# Mutating a nanobody against a DUF2218 domain-containing protein

A glutamate projects from a β-strand of the target, a DUF2218 domain-containing protein from Actinomycetes, placing a negative charge near a patch of hydrophobic side chains. The binder modelled on this surface is a 121-residue nanobody. All structures and binding effects here come from computational prediction, not from experiment.

Target sequence: MTTVYGVIVTDRPERYAKQLAQHWAAKSTVTELEGGAVQIEMSPDAVTVLRPQPGELQVEASSAEFGDVVKRHLERFGTRDELALTWIGD

Starting nanobody: EVQLVESGGGVVQPGRSLRLSCAASGFTISDYNHHWVRQAPGKGLEWIGNINTGGATIYNPSLKSLVTISRDDSTNTLYLQMNSLRAEDTAIYYCARVEPRYEGQPGGIYWGKGTLVTVSS

Predicted complex (target, then binder):
Amino acid sequence: MTTVYGVIVTDRPERYAKQLAQHWAAKSTVTELEGGAVQIEMSPDAVTVLRPQPGELQVEASSAEFGDVVKRHLERFGTRDELALTWIGD
Amino acid sequence: EVQLVESGGGVVQPGRSLRLSCAASGFTISDYNHHWVRQAPGKGLEWIGNINTGGATIYNPSLKSLVTISRDDSTNTLYLQMNSLRAEDTAIYYCARVEPRYEGQPGGIYWGKGTLVTVSS
């Protein structure tokens, strides 16, 4: 298992990071990091870090399998914005 | 026409430092977010880090102490400084521009052609 890194092009990176953190709030540990980033830990093996940047949301996930879960959720939340996550480290 | 051209690769000895350049043309480098990514022989892509339009950087935690990304807006050039090179840093190094969504086209990543770094005695 290896950490995966991806990018979502969006004008609303903070909104989608917050939306995912809220969606999983009852069953995860959410930690706010520097620069407006947020870590969401569902389990020791299922961790994602979402890093808002101007015009993009950077997505890190602890495994390819959990990365797919994160991707599906964010793309569903952003259907109107046509969100698509591109993996750049796998 | 948009181009990203990496340079500065070559054969270097272990323990040395190397600075790679990524020359941008056809656009203003400070208007886009950029990433550095590498691919070792037979391996997948490894994300190194990024620099955003405001000049702030984020790094892969496993590489953070060894690399620095910078940008020179006056020469429209992106840099990757690598220190304490080891054999495992042998890879093709790419710079990449984040492509905004454009009407009729999906967003994504524009990749440079890459520059090879070989760390060898």

Numbering runs sequentially along each chain and follows no antibody scheme. The glutamate, target E56, hydrogen-bonds to binder N33 and H35 in CDR1. CDR2 meets target Q53 and P54, while the binder's framework residues L45, W47 and W111 gather around target I88. Every mutation is made in the binder, and each variant is compared with the parent sequence, the best design up to that point.

## T53I and R101N

Which word describes the binding consequence of T53I with R101N?

Prediction: Improvement. This variant becomes the parent sequence. In CDR2, I53 rests against target P54, which threonine only grazes. In CDR3, N101 trades arginine's salt bridge with target E82 for packing against target V9 and a hydrogen bond to its backbone. Either mutation could be responsible.

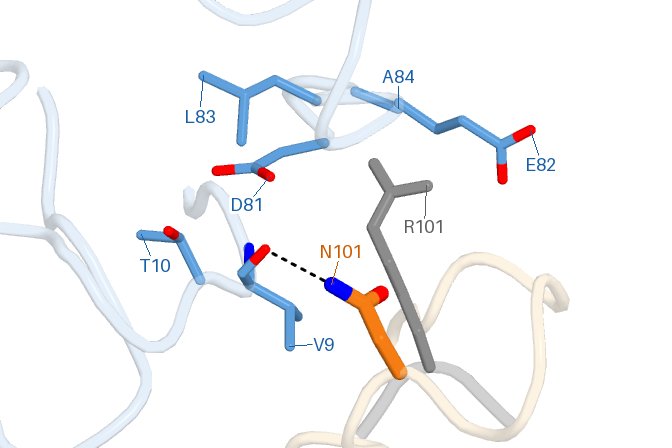
R101N near target V9 and E82, with the old side chain gray, the new one orange and target residues blue. The close-ups each come from a single predicted structure, whose polar contacts are dashed; the discussion ignores those that don't recur across predictions.

## V98K and E99I

If the parent sequence acquires V98K and E99I, which way does binding move?

Prediction: Sharply downward, most likely. In the parent sequence, both CDR3 residues lightly touch target V9, and binder V98 also brushes target V7 and E56. The variant has no reliable placement. A long, charged lysine may fit poorly here, although E99I could also contribute.

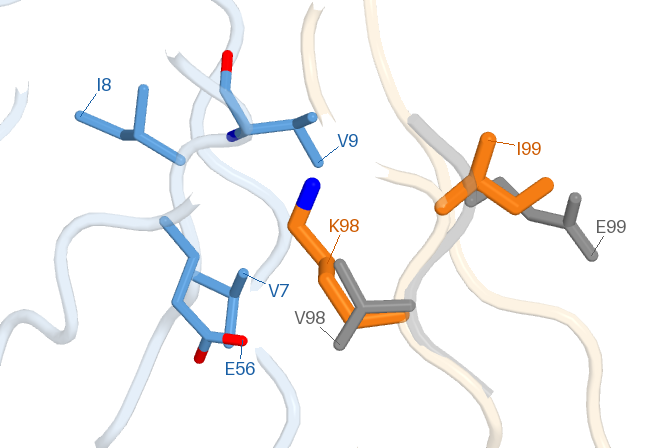
V98K and E99I laid onto the parent pose, near target V7, V9 and E56.

## N52V and N101G

Do N52V and N101G weaken or strengthen the association?

Prediction: They weaken it. V52 in CDR2 lies against target Q53 and P54 but cannot make asparagine's hydrogen bond to the glutamine. Binder G101 gives up the hydrogen bond and most of the contact with target V9. Either loss could explain the decline.

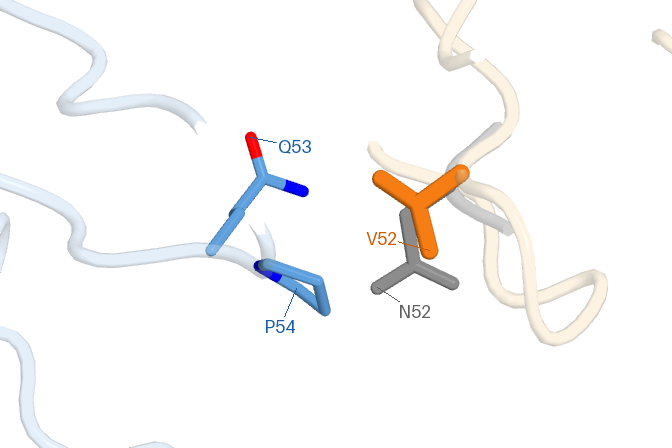
N52V beside target Q53 and P54.

## E99G

Is binding increased, decreased or unchanged by E99G?

Prediction: Increased, and E99G is carried forward. This CDR3 position only skims target V9 before, and target V9 and G55 after. Some contacts elsewhere disappear, including binder N101's hydrogen bond, so contacts do not explain the gain. Glycine may ease the loop's bend, or help by removing a negative charge near target E56.

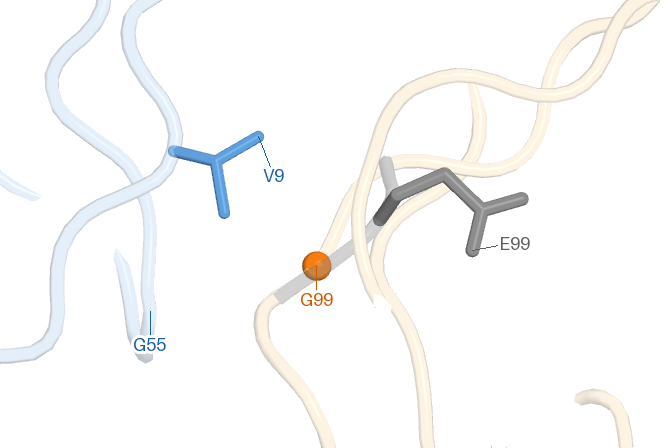
E99G near target V9 and G55, with the old binder laid onto the new pose.

## G99M

What is the binding consequence of G99M?

Prediction: Decline, and a large one. Methionine merely brushes target V9, as glycine does, and the binder even gains a hydrogen bond from its N50 to target Q53. The cost may lie within CDR3, whose shape could depend on glycine's small size or flexibility.

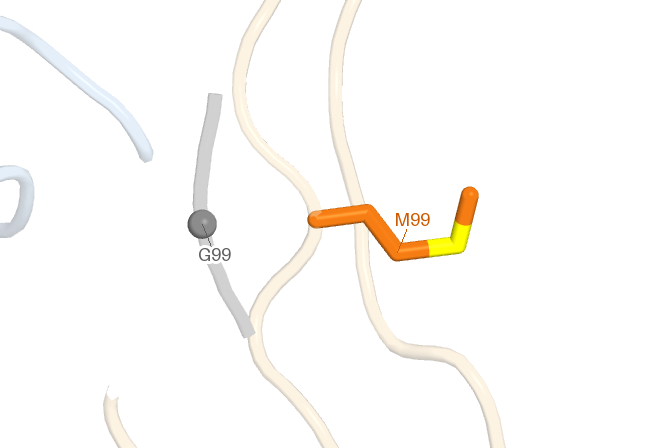
G99M with the old binder laid onto the new pose and no target residue close enough to draw.

## I53W

Suppose the parent sequence acquires I53W: where does binding go?

Prediction: Far downward. Tryptophan sits against target P54 just as isoleucine does, so no lost contact accounts for the result. Its large ring system may be hard to accommodate where CDR2 meets this target loop.

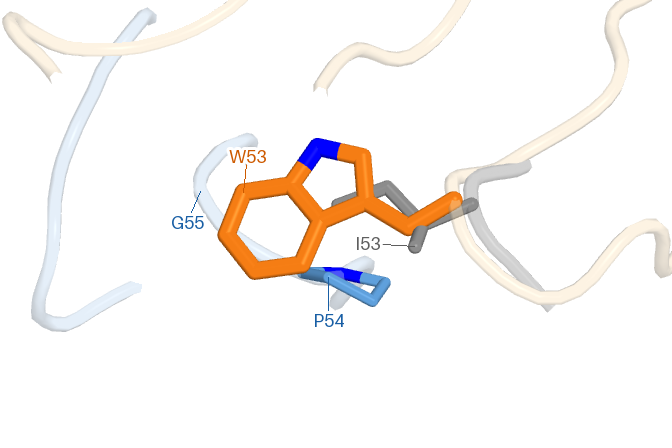
I53W beside target P54 and G55.

## I53F

Does I53F weaken or strengthen the association?

Prediction: It weakens it greatly. Phenylalanine also preserves the contact with target P54. Both aromatic replacements fare badly, which suggests that bulk or shape matters more at this position than added hydrophobic surface.

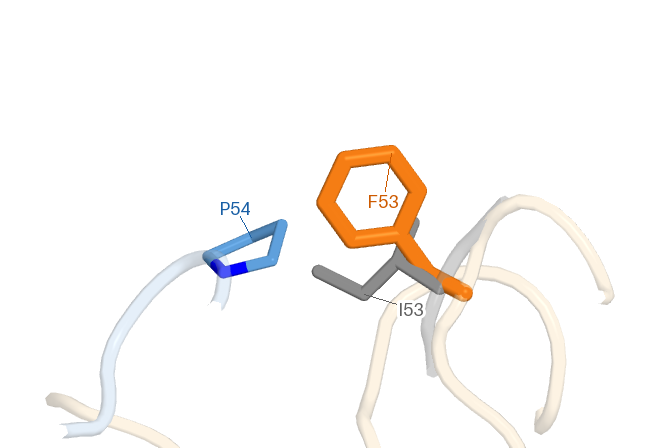
I53F beside target P54.

## V98R

Does V98R leave binding increased, decreased or unchanged?

Prediction: Greatly decreased. In the current parent sequence, binder V98 rests against target E56. Arginine could in principle form a salt bridge there, yet the model finds no dependable complex. A space suited to valine probably cannot hold a long, charged side chain.

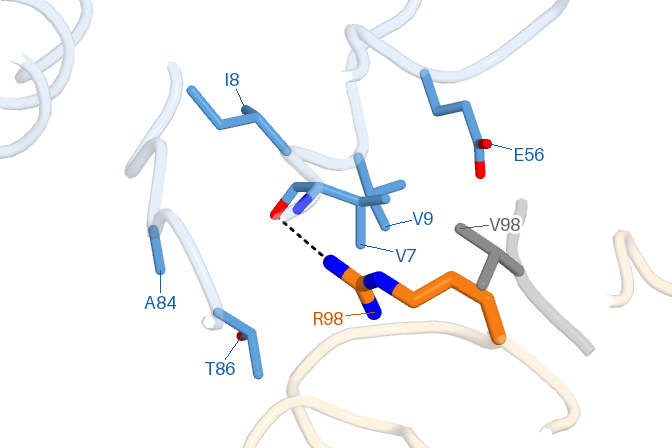
V98R among target V7, V9, E56 and T86.

## N50Y and N52D

What word sums up the effect of N50Y with N52D on binding?

Prediction: Decline. In CDR2, Y50 turns faint contacts with target Q53 and Q58 into close packing and hydrogen-bonds to the former. However, binder D52 loses asparagine's hydrogen bond to target Q53, and binder V37 and I58 lose their packing against target I88 and R51, respectively. Even new hydrogen bonds to the backbone of target D90 apparently fail to compensate.

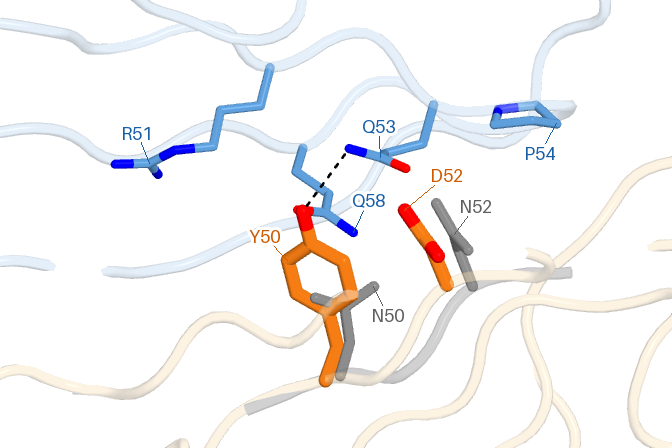
N50Y and N52D near target R51, Q53, P54 and Q58.

## G99V and P100Q

With G99V and P100Q added, which direction does binding take?

Prediction: Steeply downward. Binder P100 lies against target V9 and G55, whereas Q100 keeps only the latter contact, and V99 adds no close packing. Replacing neighboring glycine and proline residues may disturb the shape of CDR3.

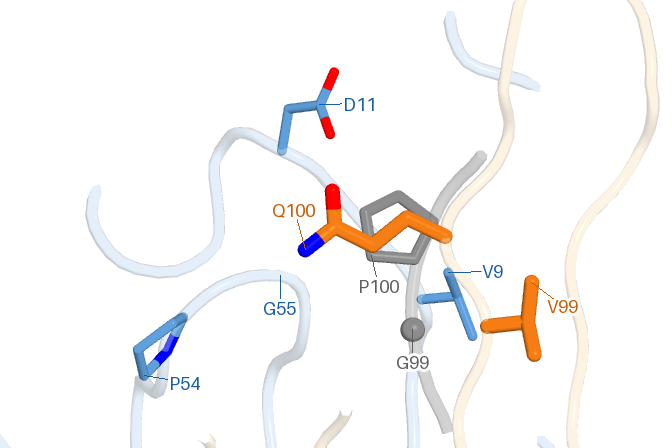
G99V and P100Q near target V9, D11, P54 and G55.

## G99V and P100M

Is the association weaker or stronger with G99V and P100M?

Prediction: Much weaker. The binder shifts, taking both positions away from target V9 and G55 and toward target Y5. Binder L45 loses its packing on target I88, and binder N52 its hydrogen bond to target Q53. G99V is a plausible shared cause in this variant and the previous one, but neither isolates it.

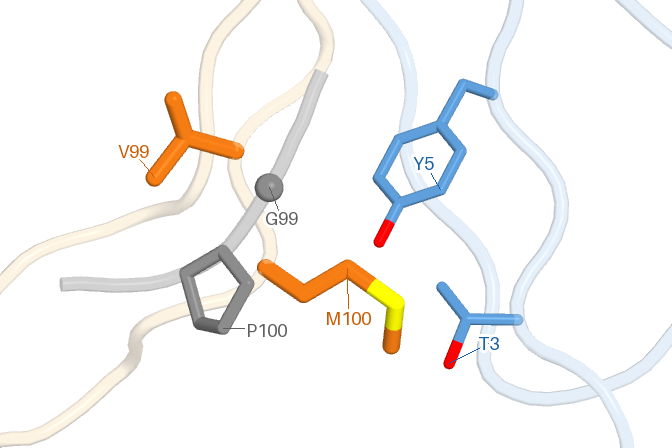
G99V and P100M near target T3 and Y5, with the old binder laid onto the new pose.

## I53T and Y102G

How is binding classified after I53T and Y102G: increased, decreased or unchanged?

Prediction: Increased, and both mutations enter the parent sequence. Restoring threonine loosens the contact with target P54, while CDR3 position 102 has no lasting target contact before or after. Binder N101 regains its hydrogen bond to the backbone of target V9. Glycine may let the loop settle, but the two effects cannot be separated.

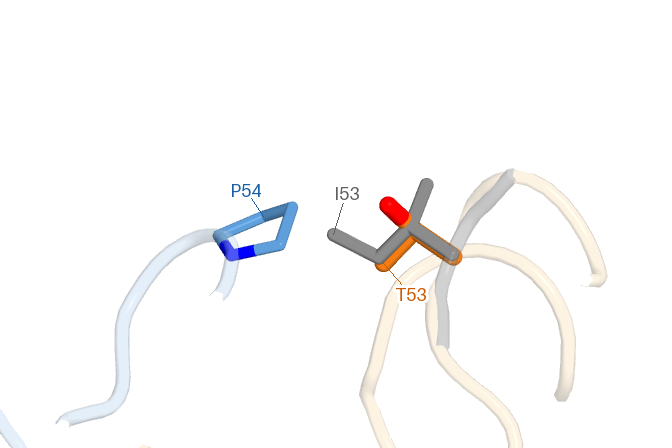
I53T beside target P54.

## I58Q and N101I

Which word captures the binding consequence of I58Q with N101I?

Prediction: None, or nearly so, and the parent sequence stays. Either residue at CDR2 position 58 only grazes target R51, Q53 and Q58. Binder I101 loses the hydrogen bond but still nestles against target V9, suggesting that hydrophobic contact can serve instead.

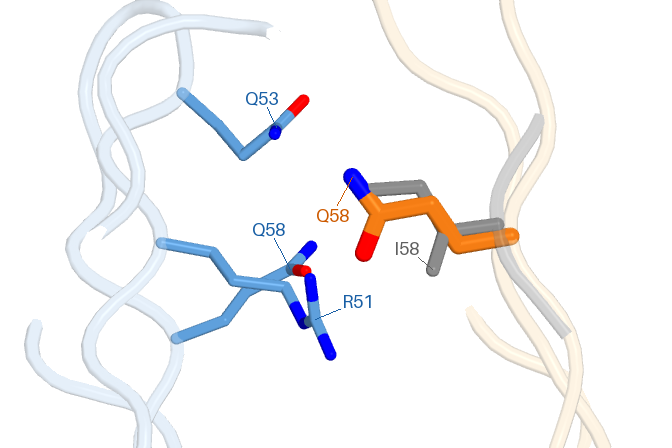
I58Q near target R51, Q53 and Q58.

## G107T

If the parent sequence takes on G107T, which way does binding move?

Prediction: Downward, most likely. This CDR3 glycine lightly touches target V9 and T86, and threonine reaches only the valine. Binder N101 loses its hydrogen bond, and binder H35 its packing against target V7. The branched side chain may nudge the loop out of position.

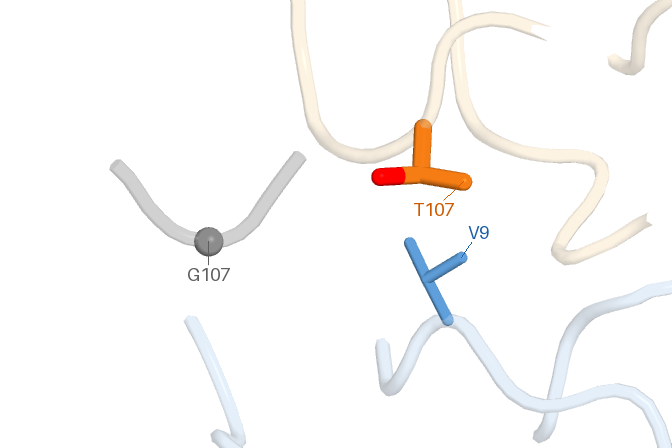
G107T near target V9, with the old binder laid onto the new pose.

## N101D

Does N101D loosen or tighten the association?

Prediction: It loosens it. Asparagine's packing and hydrogen bond with target V9 both vanish, and binder H35 no longer packs against target V7. Aspartate is similar in size, but it cannot donate a side-chain hydrogen bond, and its charge probably suits water better than a valine surface.

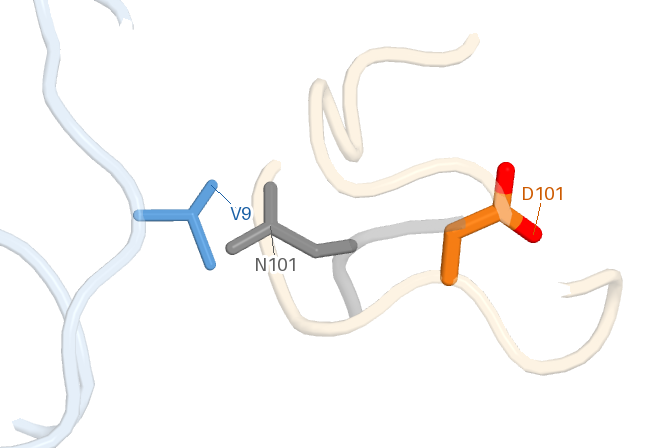
N101D near target V9.

## V98R and I109F

Is binding increased, decreased or unchanged by V98R with I109F?

Prediction: Sharply decreased. In the parent sequence, these CDR3 residues both press on target V7, with V98 also meeting target E56 and I109 meeting target T86. The variant cannot be placed with confidence. V98R is already damaging alone in an earlier parent sequence, so the effect of I109F remains unknown.

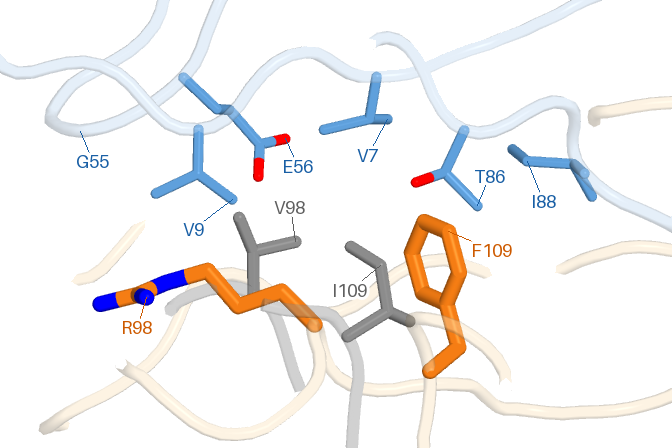
V98R and I109F among target V7, E56, T86 and I88.

## N33V and H35M

What follows for binding from N33V with H35M?

Prediction: Decline, and a severe one. Both original CDR1 residues hydrogen-bond to target E56, and N33 also bonds to the backbone of target P54. Valine and methionine side chains cannot replace these bonds, and no convincing complex emerges. Covering a carboxylate without polar partners is probably costly.

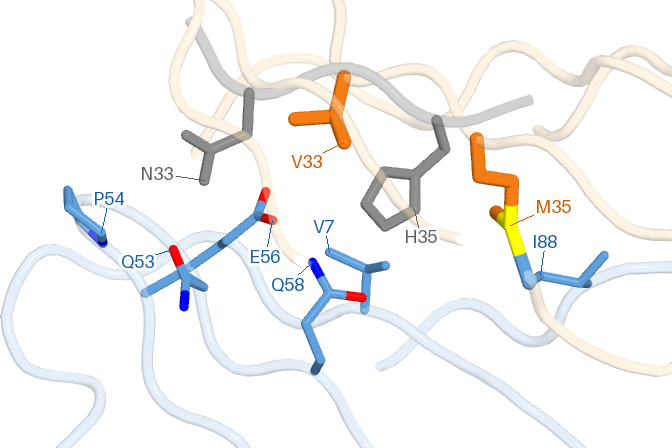
N33V and H35M near target V7, P54, E56, Q58 and I88.

## H35R

Were the parent sequence to acquire H35R, where would binding go?

Prediction: Far downward. Histidine hydrogen-bonds to target E56 while fitting against target V7, Q58 and I88. With arginine, the binder's placement becomes uncertain. As at binder position 98, a complementary charge seems unable to make up for a poor fit.

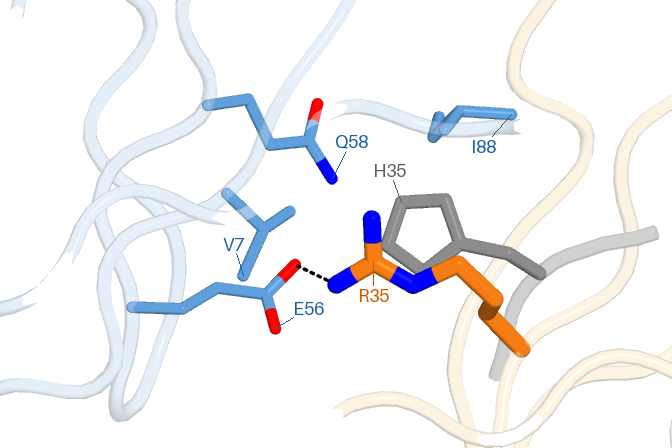
H35R among target V7, E56, Q58 and I88.

## N52T

Does N52T weaken or strengthen the association?

Prediction: It does neither appreciably, and the parent sequence stays. Threonine exchanges the hydrogen bond to target Q53 for packing against target Q53 and P54. Binder N50 now hydrogen-bonds to that glutamine, which may offset the loss.

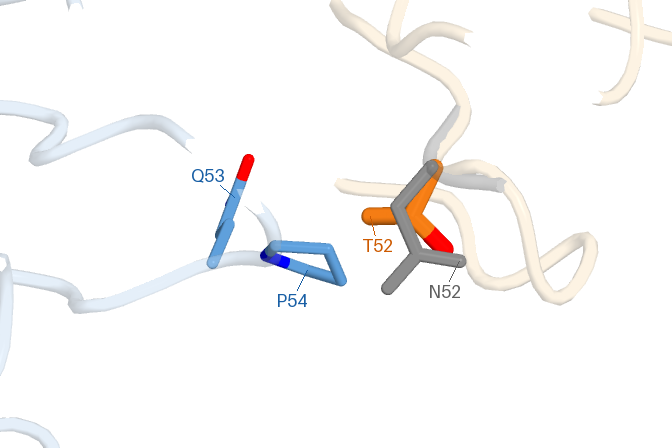
N52T beside target Q53 and P54.

## The resulting design

The best design carries E99G, R101N and Y102G, with position 53 back at its original threonine. It is predicted to bind far better than the starting nanobody, and its interface is modelled with confidence.

Final sequence: EVQLVESGGGVVQPGRSLRLSCAASGFTISDYNHHWVRQAPGKGLEWIGNINTGGATIYNPSLKSLVTISRDDSTNTLYLQMNSLRAEDTAIYYCARVGPNGEGQPGGIYWGKGTLVTVSS

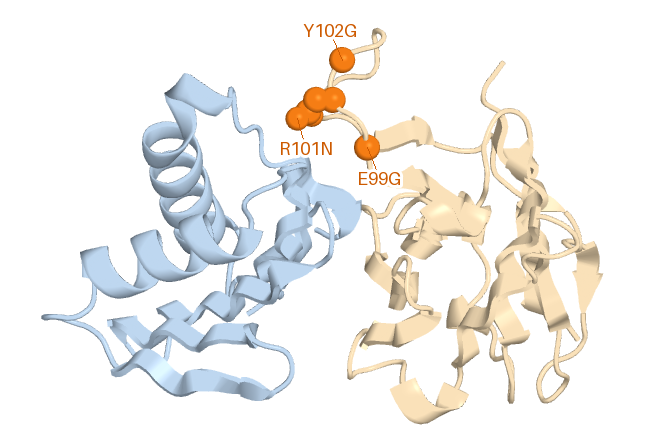
The final complex, with the target pale blue, the binder pale orange and side chains that differ from the start as orange spheres.

## What this target wants from a binder

The predictions favor compact hydrogen-bonding partners for target E56, supplied by binder N33 and H35, with hydrophobic packing nearby. Binder V98 and I109 cover target V7. The binder's V37, L45, W47 and W111 surround target I88, its W47 and N60 meet target Y5, and its L45 backbone bonds to target D90, although no variant tests these framework positions.

In CDR3, the predictions favor glycine at 99 and 107 and an uncharged side chain at 101 that reaches target V9, such as asparagine or perhaps isoleucine. Support for binder P100 and G102 comes only from paired mutations. In CDR2, asparagine or threonine at 52 suits target Q53.

The predictions argue against aromatic rings at binder position 53, aspartate at 101 and a nonpolar pair at 33 and 35. They also disfavor long, positively charged side chains at 35 or 98, however inviting the target's glutamate looks.